# Fitting a nanobody to an Oerskovia metallo-endopeptidase

The surface covered by this nanobody was a largely helical patch on an ImmA/IrrE family metallo-endopeptidase from Oerskovia, combining charged side chains with tryptophans and leucines. All structures and binding effects described here were predicted by computation, not measured.

Target sequence: MYDLIEHAESLGLGVQFDDLGARHAHIRDDDVVVINDARSYLLQRAALAHECGHRAHRHVHAVGARETRQEWQADEYAANLLFGPGEYARAEGMYGPDIALLARELGVPARLVLAWRRAWSANLSRALLN

Starting nanobody: QVQLQESGGGLVQAGGSLRLSCTVSGRIYYNSATGWFRQAAGKGREFVAAMVWDDGTTYHTDSVKGRFTISKDSAKNTMYLQMNSLKPEDTAVYYCAHISAVGTQRVDEATFNWGQGTQVTVSS

Structure prediction before any mutation:
Amino acid sequence: MYDLIEHAESLGLGVQFDDLGARHAHIRDDDVVVINDARSYLLQRAALAHECGHRAHRHVHAVGARETRQEWQADEYAANLLFGPGEYARAEGMYGPDIALLARELGVPARLVLAWRRAWSANLSRALLN
Amino acid sequence: QVQLQESGGGLVQAGGSLRLSCTVSGRIYYNSATGWFRQAAGKGREFVAAMVWDDGTTYHTDSVKGRFTISKDSAKNTMYLQMNSLKPEDTAVYYCAHISAVGTQRVDEATFNWGQGTQVTVSS
């Protein structure tokens, strides 16, 4: 967690923890991300990494397809931030490609495993056709 | 890391056909593709065609669309590039490349696994 807080601070975000009920996180007007500490450690880490993704991409409020793309971009950022060098490949080599098992062994929500895979597909298209 | 075994190059007259093969040995991960790049004398290496192992999605550079077809034999872990209607401009060393998200989601030619290359020469 401390390394994620340092990363958030490097992006100009403060980090606080509080009970947010049903919400995972929110950003205050003074650029402080509040993480729901009523959630598991796994979910708190994922939420902070996800908010770092919004900040790194400079996302603003959006709806519809733009909101959907922003959420995917934030999850792609979070997955890249949370997985150490070679960590995903070692897990897939050891446990196979099953999403639920990989999410458990990597200590992340399943949506971040999916985001990792989708980011590769987008990066492949860009590398080959540009 | 994978190993690549290439075959199928040679000399052919314009309008002719060749078929390149690339067999992948080792682990093929979920996010992976295999394909070909080519390098003509005095020029940079350029993309030709590739296929994603999981869903069969294909990519072709514009100059080969309609003439080159990429296909796979999943039982043999082999990719094929069928090259038809060959032109002198297709003359190059063709390199098989295997592309996988082993370390990061980044897709950069520096991280590809490369074959040894095979010469394709198309005479007028």

Residues are numbered sequentially along each chain, not by an antibody convention. Each design was built from, and compared with, the best so far, called the incumbent.

## CDR3 and CDR1 against the helices

The binder's Ile99, in CDR3, rested against target Leu124. What Ile99Val produced was weaker predicted binding, and the starting design remained the incumbent. Valine only grazed target Trp120 and Leu124, suggesting that the missing methyl group had supplied useful packing.

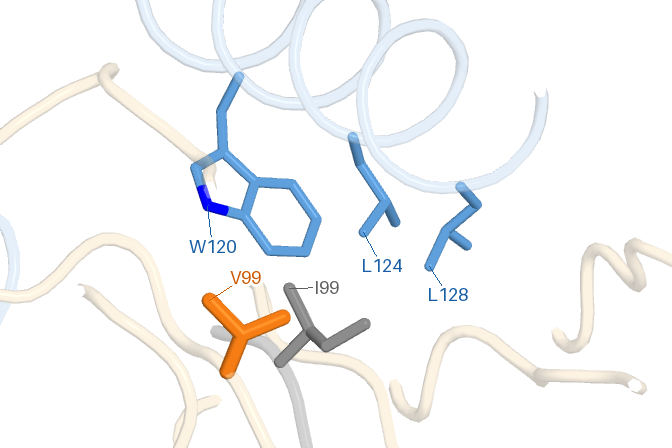
Ile99Val, with the old side chain gray, the new one orange, and target Trp120, Leu124 and Leu128 blue. Dashes in these pictures mark polar contacts in a single prediction; a bond that most other predictions lack is treated as absent in the text.

Thr104Gly/Gln105Thr changed two CDR3 neighbors. Thr104 had brushed target Trp116, while Gln105 lay against Trp116 and Ala119 and hydrogen-bonded through its backbone to Asn123. With these substitutions, the incumbent was predicted to be outperformed, and both were kept. Thr105 retained those contacts and added hydrogen bonds to target Glu76 and Asn80. Its short, hydroxyl-bearing side chain probably suited this polar site, with glycine perhaps letting the loop settle.

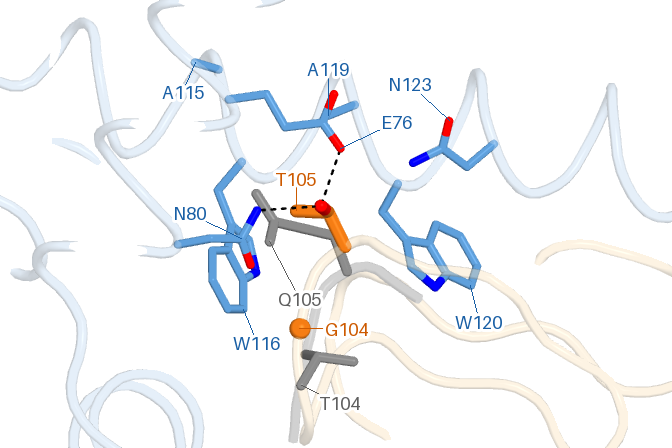
Thr104Gly/Gln105Thr near target Glu76, Asn80, Trp116, Ala119 and Asn123.

Tyr30Ser/Ile99Val/Ala101Asn spanned CDR1 and CDR3. Tyr30 had touched target Pro97 and Arg117, its backbone bonding to Glu92; Ile99 met Leu124, and Ala101 met Trp116 and Trp120. Following these substitutions, the nanobody was predicted to bind more strongly, and all three were carried forward. Ser30 added hydrogen bonds to target Glu92 and Arg117, while Asn101 reached Tyr88 and made a backbone hydrogen bond to Trp116. These gains may have outweighed a cost from Val99, which had been unfavorable alone.

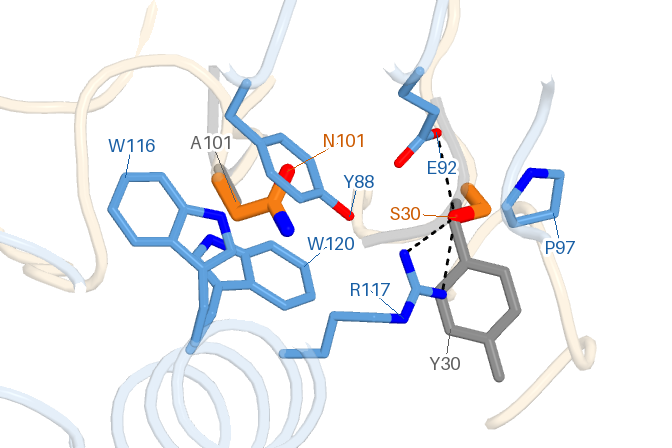
Tyr30Ser/Ala101Asn among target Tyr88, Glu92, Trp116 and Arg117.

Thr105Glu replaced the binder's hydrogen-bond partner for target Glu76 and Asn80. It strongly disfavored predicted binding and was discarded. Glu105 still touched Asn80 but lost both side-chain bonds, and its negative charge was probably unwelcome beside Glu76.

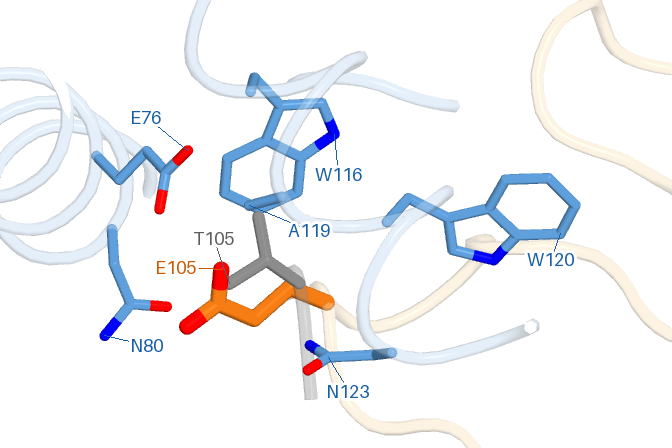
Thr105Glu beside target Glu76, Asn80 and Asn123.

The binder's Gly104 lightly touched target Asn80, Trp116 and Trp120. Gly104Ala produced much weaker computed binding, so glycine stayed. Alanine made the same faint contacts, but binder Asn101 lost its backbone bond to target Trp116. The loop may have needed a conformation that glycine adopts more easily.

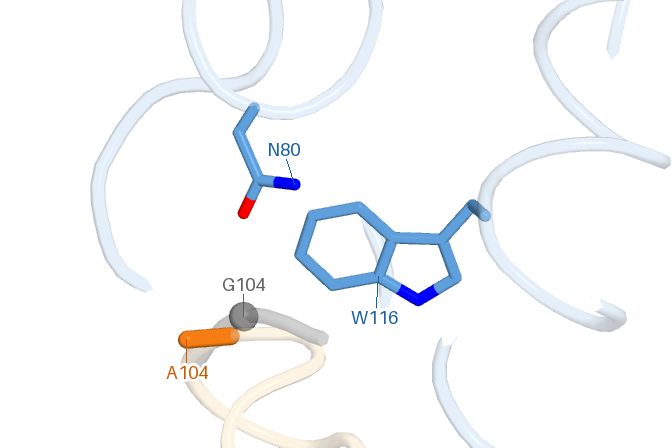
Gly104Ala beside target Asn80 and Trp116.

## Around the target's Arg117 and Trp120

In CDR1, Asn31 hydrogen-bonded to target Arg117 and lay against both it and Trp120. With Asn31Trp in place, the incumbent was predicted to remain the better binder. Tryptophan kept the packing but lost the hydrogen bonds, and its bulk may have displaced binder Ser30, which also lost its bond to Arg117.

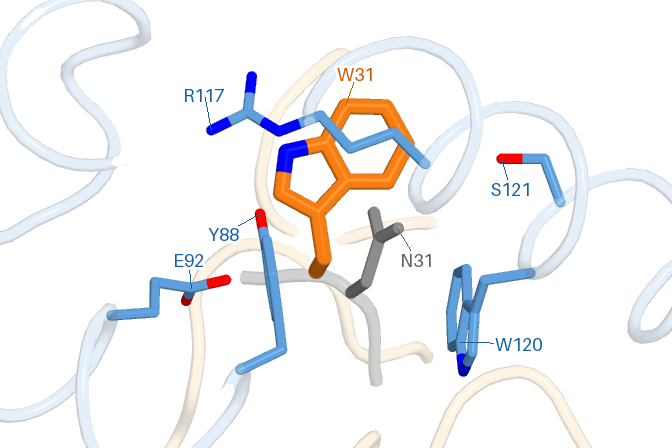
Asn31Trp near target Glu92, Arg117 and Trp120.

Asn31Leu replaced the same asparagine, with its bonds to target Arg117. After this substitution, the modelled nanobody bound more strongly and became the incumbent. Leucine nestled against target Arg117 and Trp120, binder Asp54 gained a salt bridge to Arg117, and binder Val102 bonded backbone to backbone with target Gly86. A moderately sized hydrophobic group apparently suited the tryptophan ring and arginine stem, leaving the charge to Asp54.

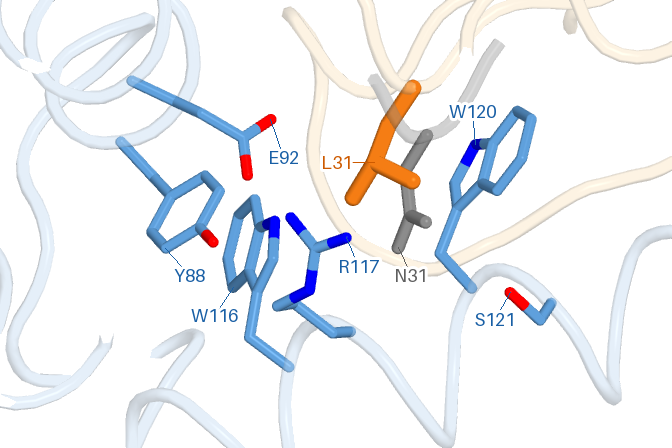
Asn31Leu near target Tyr88, Arg117 and Trp120.

Val102Tyr/Val107Ile enlarged two CDR3 residues, the first bonded to target Gly86 and the second seated among Trp120, Asn123, Leu124 and Ala127. The pair had a roughly neutral influence on predicted binding and was not kept. Tyr102 preserved the backbone bond and added packing against Gly86, while Ile107 met the same partners as valine. The extra bulk seemingly offered little.

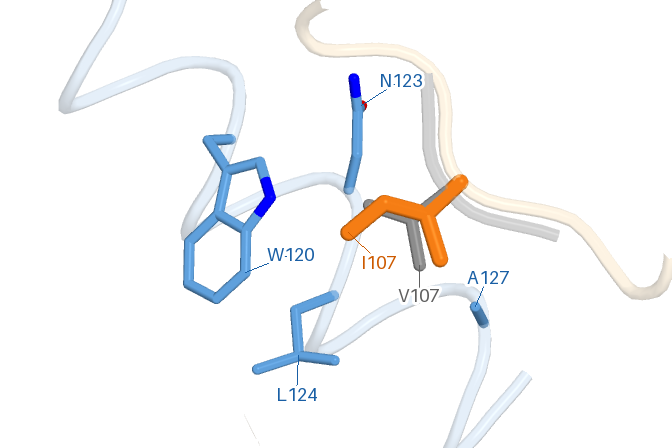
Val107Ile among target Trp120, Asn123, Leu124 and Ala127.

Leu31Trp/Ser100Trp replaced the CDR1 leucine lying against target Arg117 and Trp120, and a CDR3 serine whose backbone bonded to Trp120. The result was far weaker predicted binding, and the incumbent stood. The complex could not be modelled reliably, so crowding by two large rings near Trp120 remained only a conjecture.

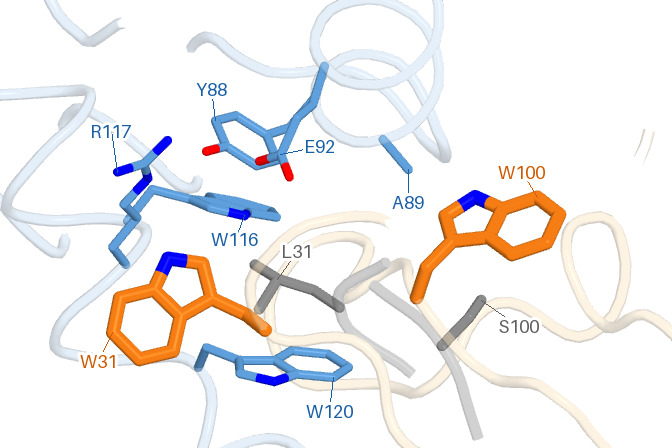
Leu31Trp/Ser100Trp with target Tyr88, Trp116, Arg117 and Trp120.

Tyr29Trp/Leu31Arg/Thr105Gly altered three binder contacts: Tyr29 with target Ala89, Leu31 with Arg117 and Trp120, and Thr105 with the site around Glu76 and Asn80. Against this design, the incumbent was predicted to be much the better binder. Trp29 reached target Glu92 and Gly93, and Arg31 bonded to Ser121 but brought positive charge close to Arg117. Gly105 kept only its backbone bond to target Asn123. Repulsion and the missing threonine side chain could both have contributed.

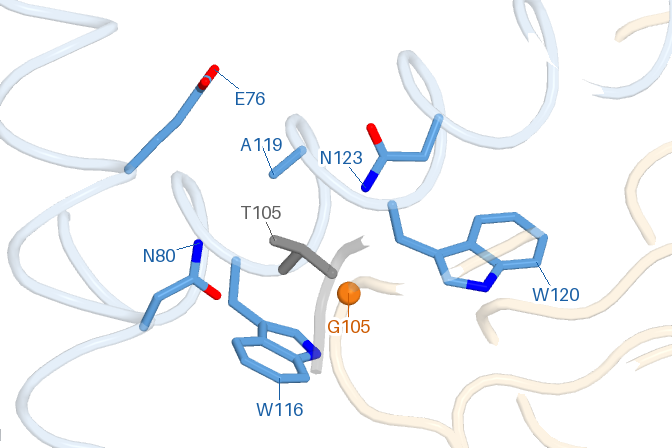
Thr105Gly beside target Glu76, Asn80 and Asn123.

## Along the target's C-terminal helix

Ser32Asp/Arg106Leu changed peripheral CDR1 and CDR3 residues that skimmed target Trp120 and Asn123, respectively. Following these substitutions, the nanobody was expected to bind more weakly, and neither was retained. Asp32 found no stable partner, Leu106 made only glancing contact, and hydrogen bonds from binder Ser100 to target Trp120 and binder Thr105 to target Glu76 disappeared. The cost was plausibly indirect, through altered loop shape.

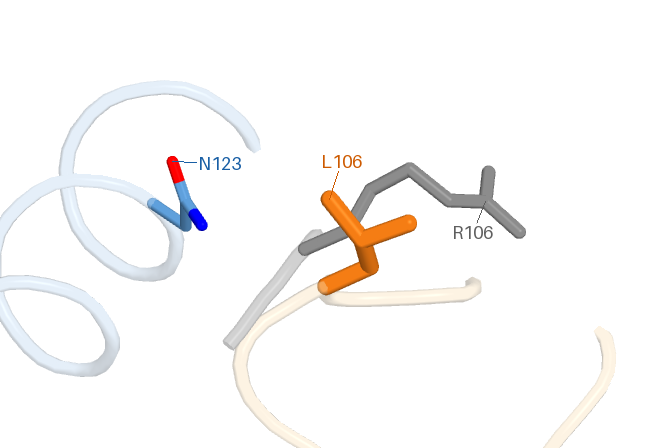
Arg106Leu beside target Asn123.

Val107Ile, now alone, lengthened the binder side chain seated among target Trp120, Asn123, Leu124 and Ala127. Its influence on computed binding was about neutral, and valine stayed. Isoleucine kept the same neighbors, suggesting room for an extra methyl group but little reward for it.

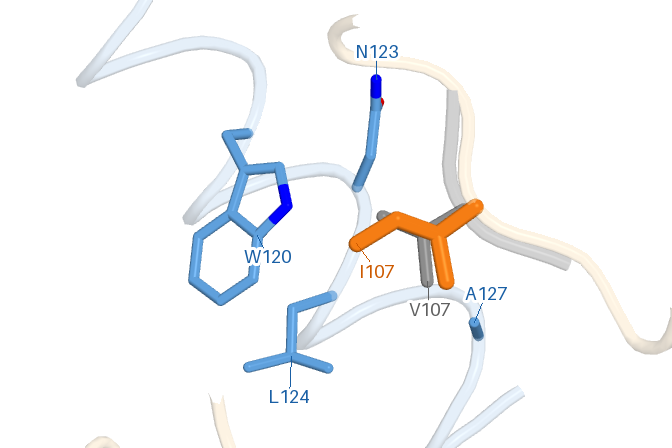
Val107Ile against target Trp120, Asn123, Leu124 and Ala127.

## Where the three CDRs meet the target

In Arg27Gln/Ser30Asn/Ala101's successor site, CDR1 and CDR3 both approached the target, and Arg27Gln/Ser30Asn/Asn101Tyr altered the two together. Arg27 had grazed target Gly93, Ser30 bonded to Glu92, and Asn101 lay against Ala89, Trp116 and Trp120. What emerged was much weaker predicted binding, and the design was dropped. Tyr101 reached target Tyr88 and bonded to Glu92, but Asn30 lost its Glu92 bond, Gln27 had no stable contact, and Val102 lost its bond to Gly86. The larger ring may have shifted CDR3, although no substitution was isolated.

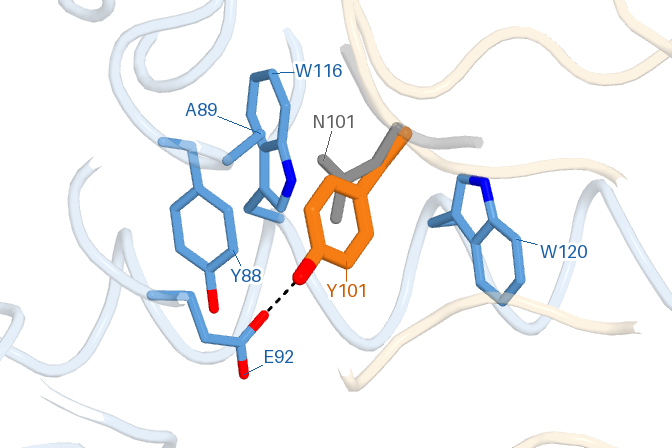
Asn101Tyr among target Tyr88, Ala89, Glu92, Trp116 and Trp120.

Tyr29Leu/Leu31Tyr/Tyr59Thr changed the CDR1 contacts with target Ala89, Arg117 and Trp120, along with a CDR2 tyrosine covering Ser125, Leu128 and Leu129. With these in place, the incumbent remained by far the better predicted binder. Thr59 bonded to target Ser125 but no longer reached Leu128, Leu29 added contact with Glu92, and Tyr31 exchanged packing against Trp120 for a backbone bond. Reduced hydrophobic coverage and the loss of binder Asp54's salt bridge were plausible causes.

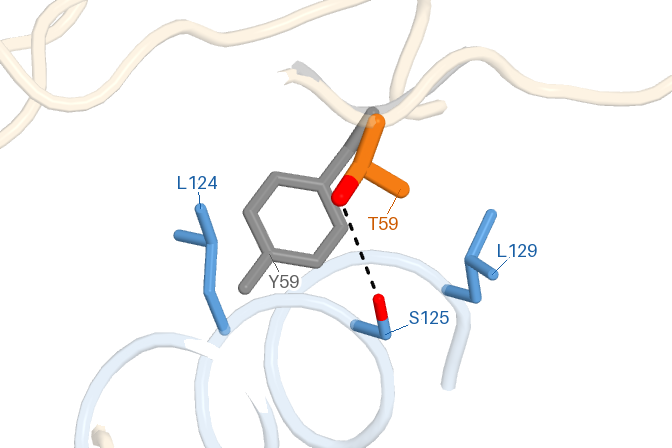
Tyr59Thr near target Leu124, Ser125 and Leu129, with the old binder laid onto the new pose.

Val107Ala trimmed the CDR3 side chain touching target Trp120, Asn123, Leu124 and Ala127. Afterward, the modelled nanobody bound far more weakly, so valine was retained. Alanine contacted only target Arg126 and Ala127, and was probably too small for the space that valine and isoleucine both filled.

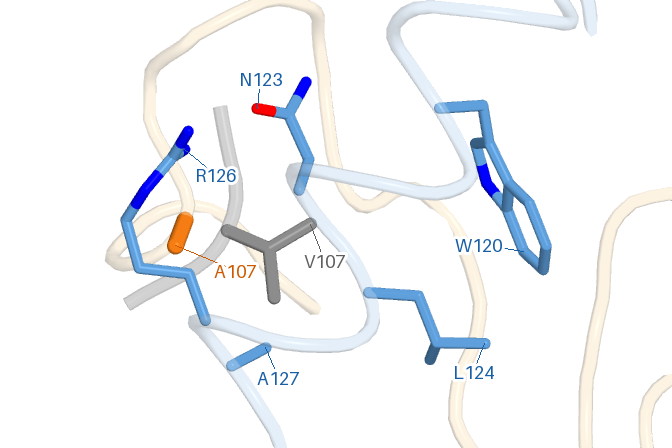
Val107Ala with target Trp120, Asn123, Leu124, Arg126 and Ala127.

Val52Thr/Val102Leu/Gly104Ser involved CDR2 and CDR3. Val52 had brushed target Leu124, Val102 bonded to Gly86, and Gly104 skimmed Asn80, Trp116 and Trp120. The combination disfavored predicted binding and was set aside. Thr52 and Ser104 kept their light contacts, but the backbone bonds from binder positions 102 and 100 to target Gly86 and Trp120 were lost. Replacing glycine may again have disturbed the loop, though the other substitutions could have shared responsibility.

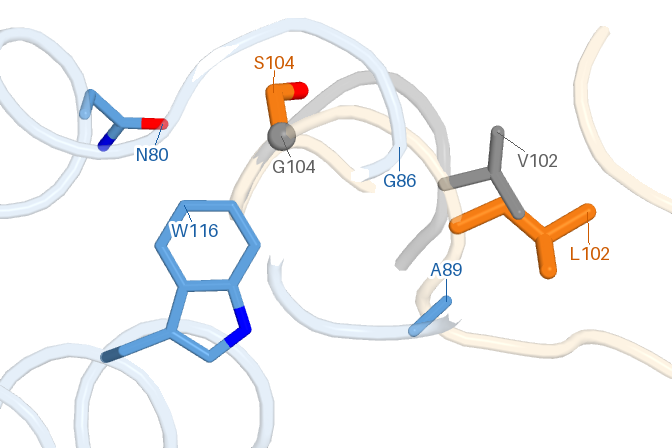
Val102Leu/Gly104Ser near target Asn80, Gly86, Ala89 and Trp116.

Thr105Trp put a large ring where the binder's threonine had bonded to target Glu76 and Asn80 and touched Trp116 and Ala119. What it produced was far weaker predicted binding, and threonine stayed. Tryptophan still hydrogen-bonded to Asn80 but lost Glu76 and Ala119, suggesting that this site favored a compact polar group.

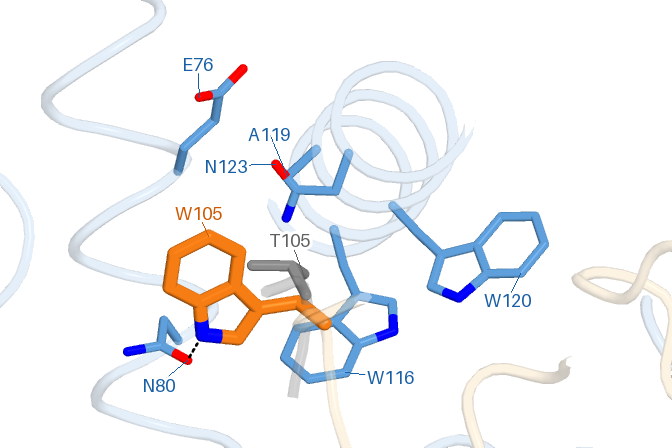
Thr105Trp beside target Glu76, Asn80, Trp116 and Ala119.

## The interface as a whole

The best design carried Tyr30Ser/Asn31Leu/Ile99Val/Ala101Asn/Thr104Gly/Gln105Thr. It was predicted to bind far better than the starting nanobody, and its interface was modelled with confidence.

Final nanobody: QVQLQESGGGLVQAGGSLRLSCTVSGRIYSLSATGWFRQAAGKGREFVAAMVWDDGTTYHTDSVKGRFTISKDSAKNTMYLQMNSLKPEDTAVYYCAHVSNVGGTRVDEATFNWGQGTQVTVSS

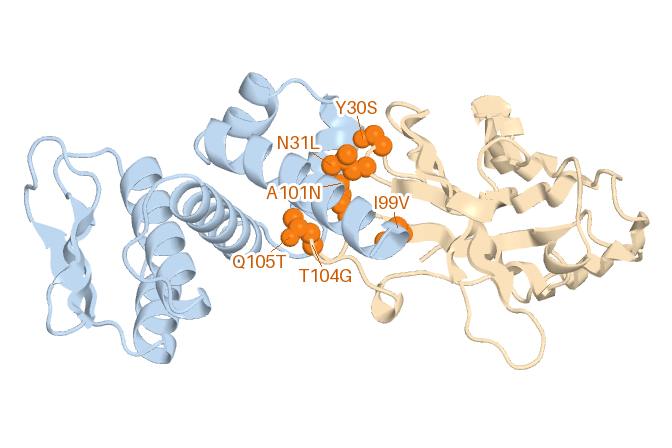
The final complex, with the target pale blue, the binder pale orange, and side chains that differ from the start as orange spheres.

In the binder's CDR3, the predictions favored glycine at 104, threonine at 105 to bond with target Glu76 and Asn80, and valine or isoleucine at 107 against Trp120 and Leu124. In CDR1, they favored leucine at 31, beside target Arg117 and Trp120, accompanied by a salt bridge from Asp54 in CDR2. The binder's small polar Ser30 and Asn101 were supported only in combination. Its aromatic Phe37, Phe47, Tyr59 and Phe112 covered target Leu128, though none was varied alone.

The predictions argued against glutamate or tryptophan at binder position 105, even a methyl group at 104, tryptophan at 31, and shrinking 107. Shortening Ile99 was also unfavorable alone, despite its presence in the best design. Overall, they favored compact hydrogen-bonding groups at the target's polar sites and moderately sized aliphatic groups around its Trp120.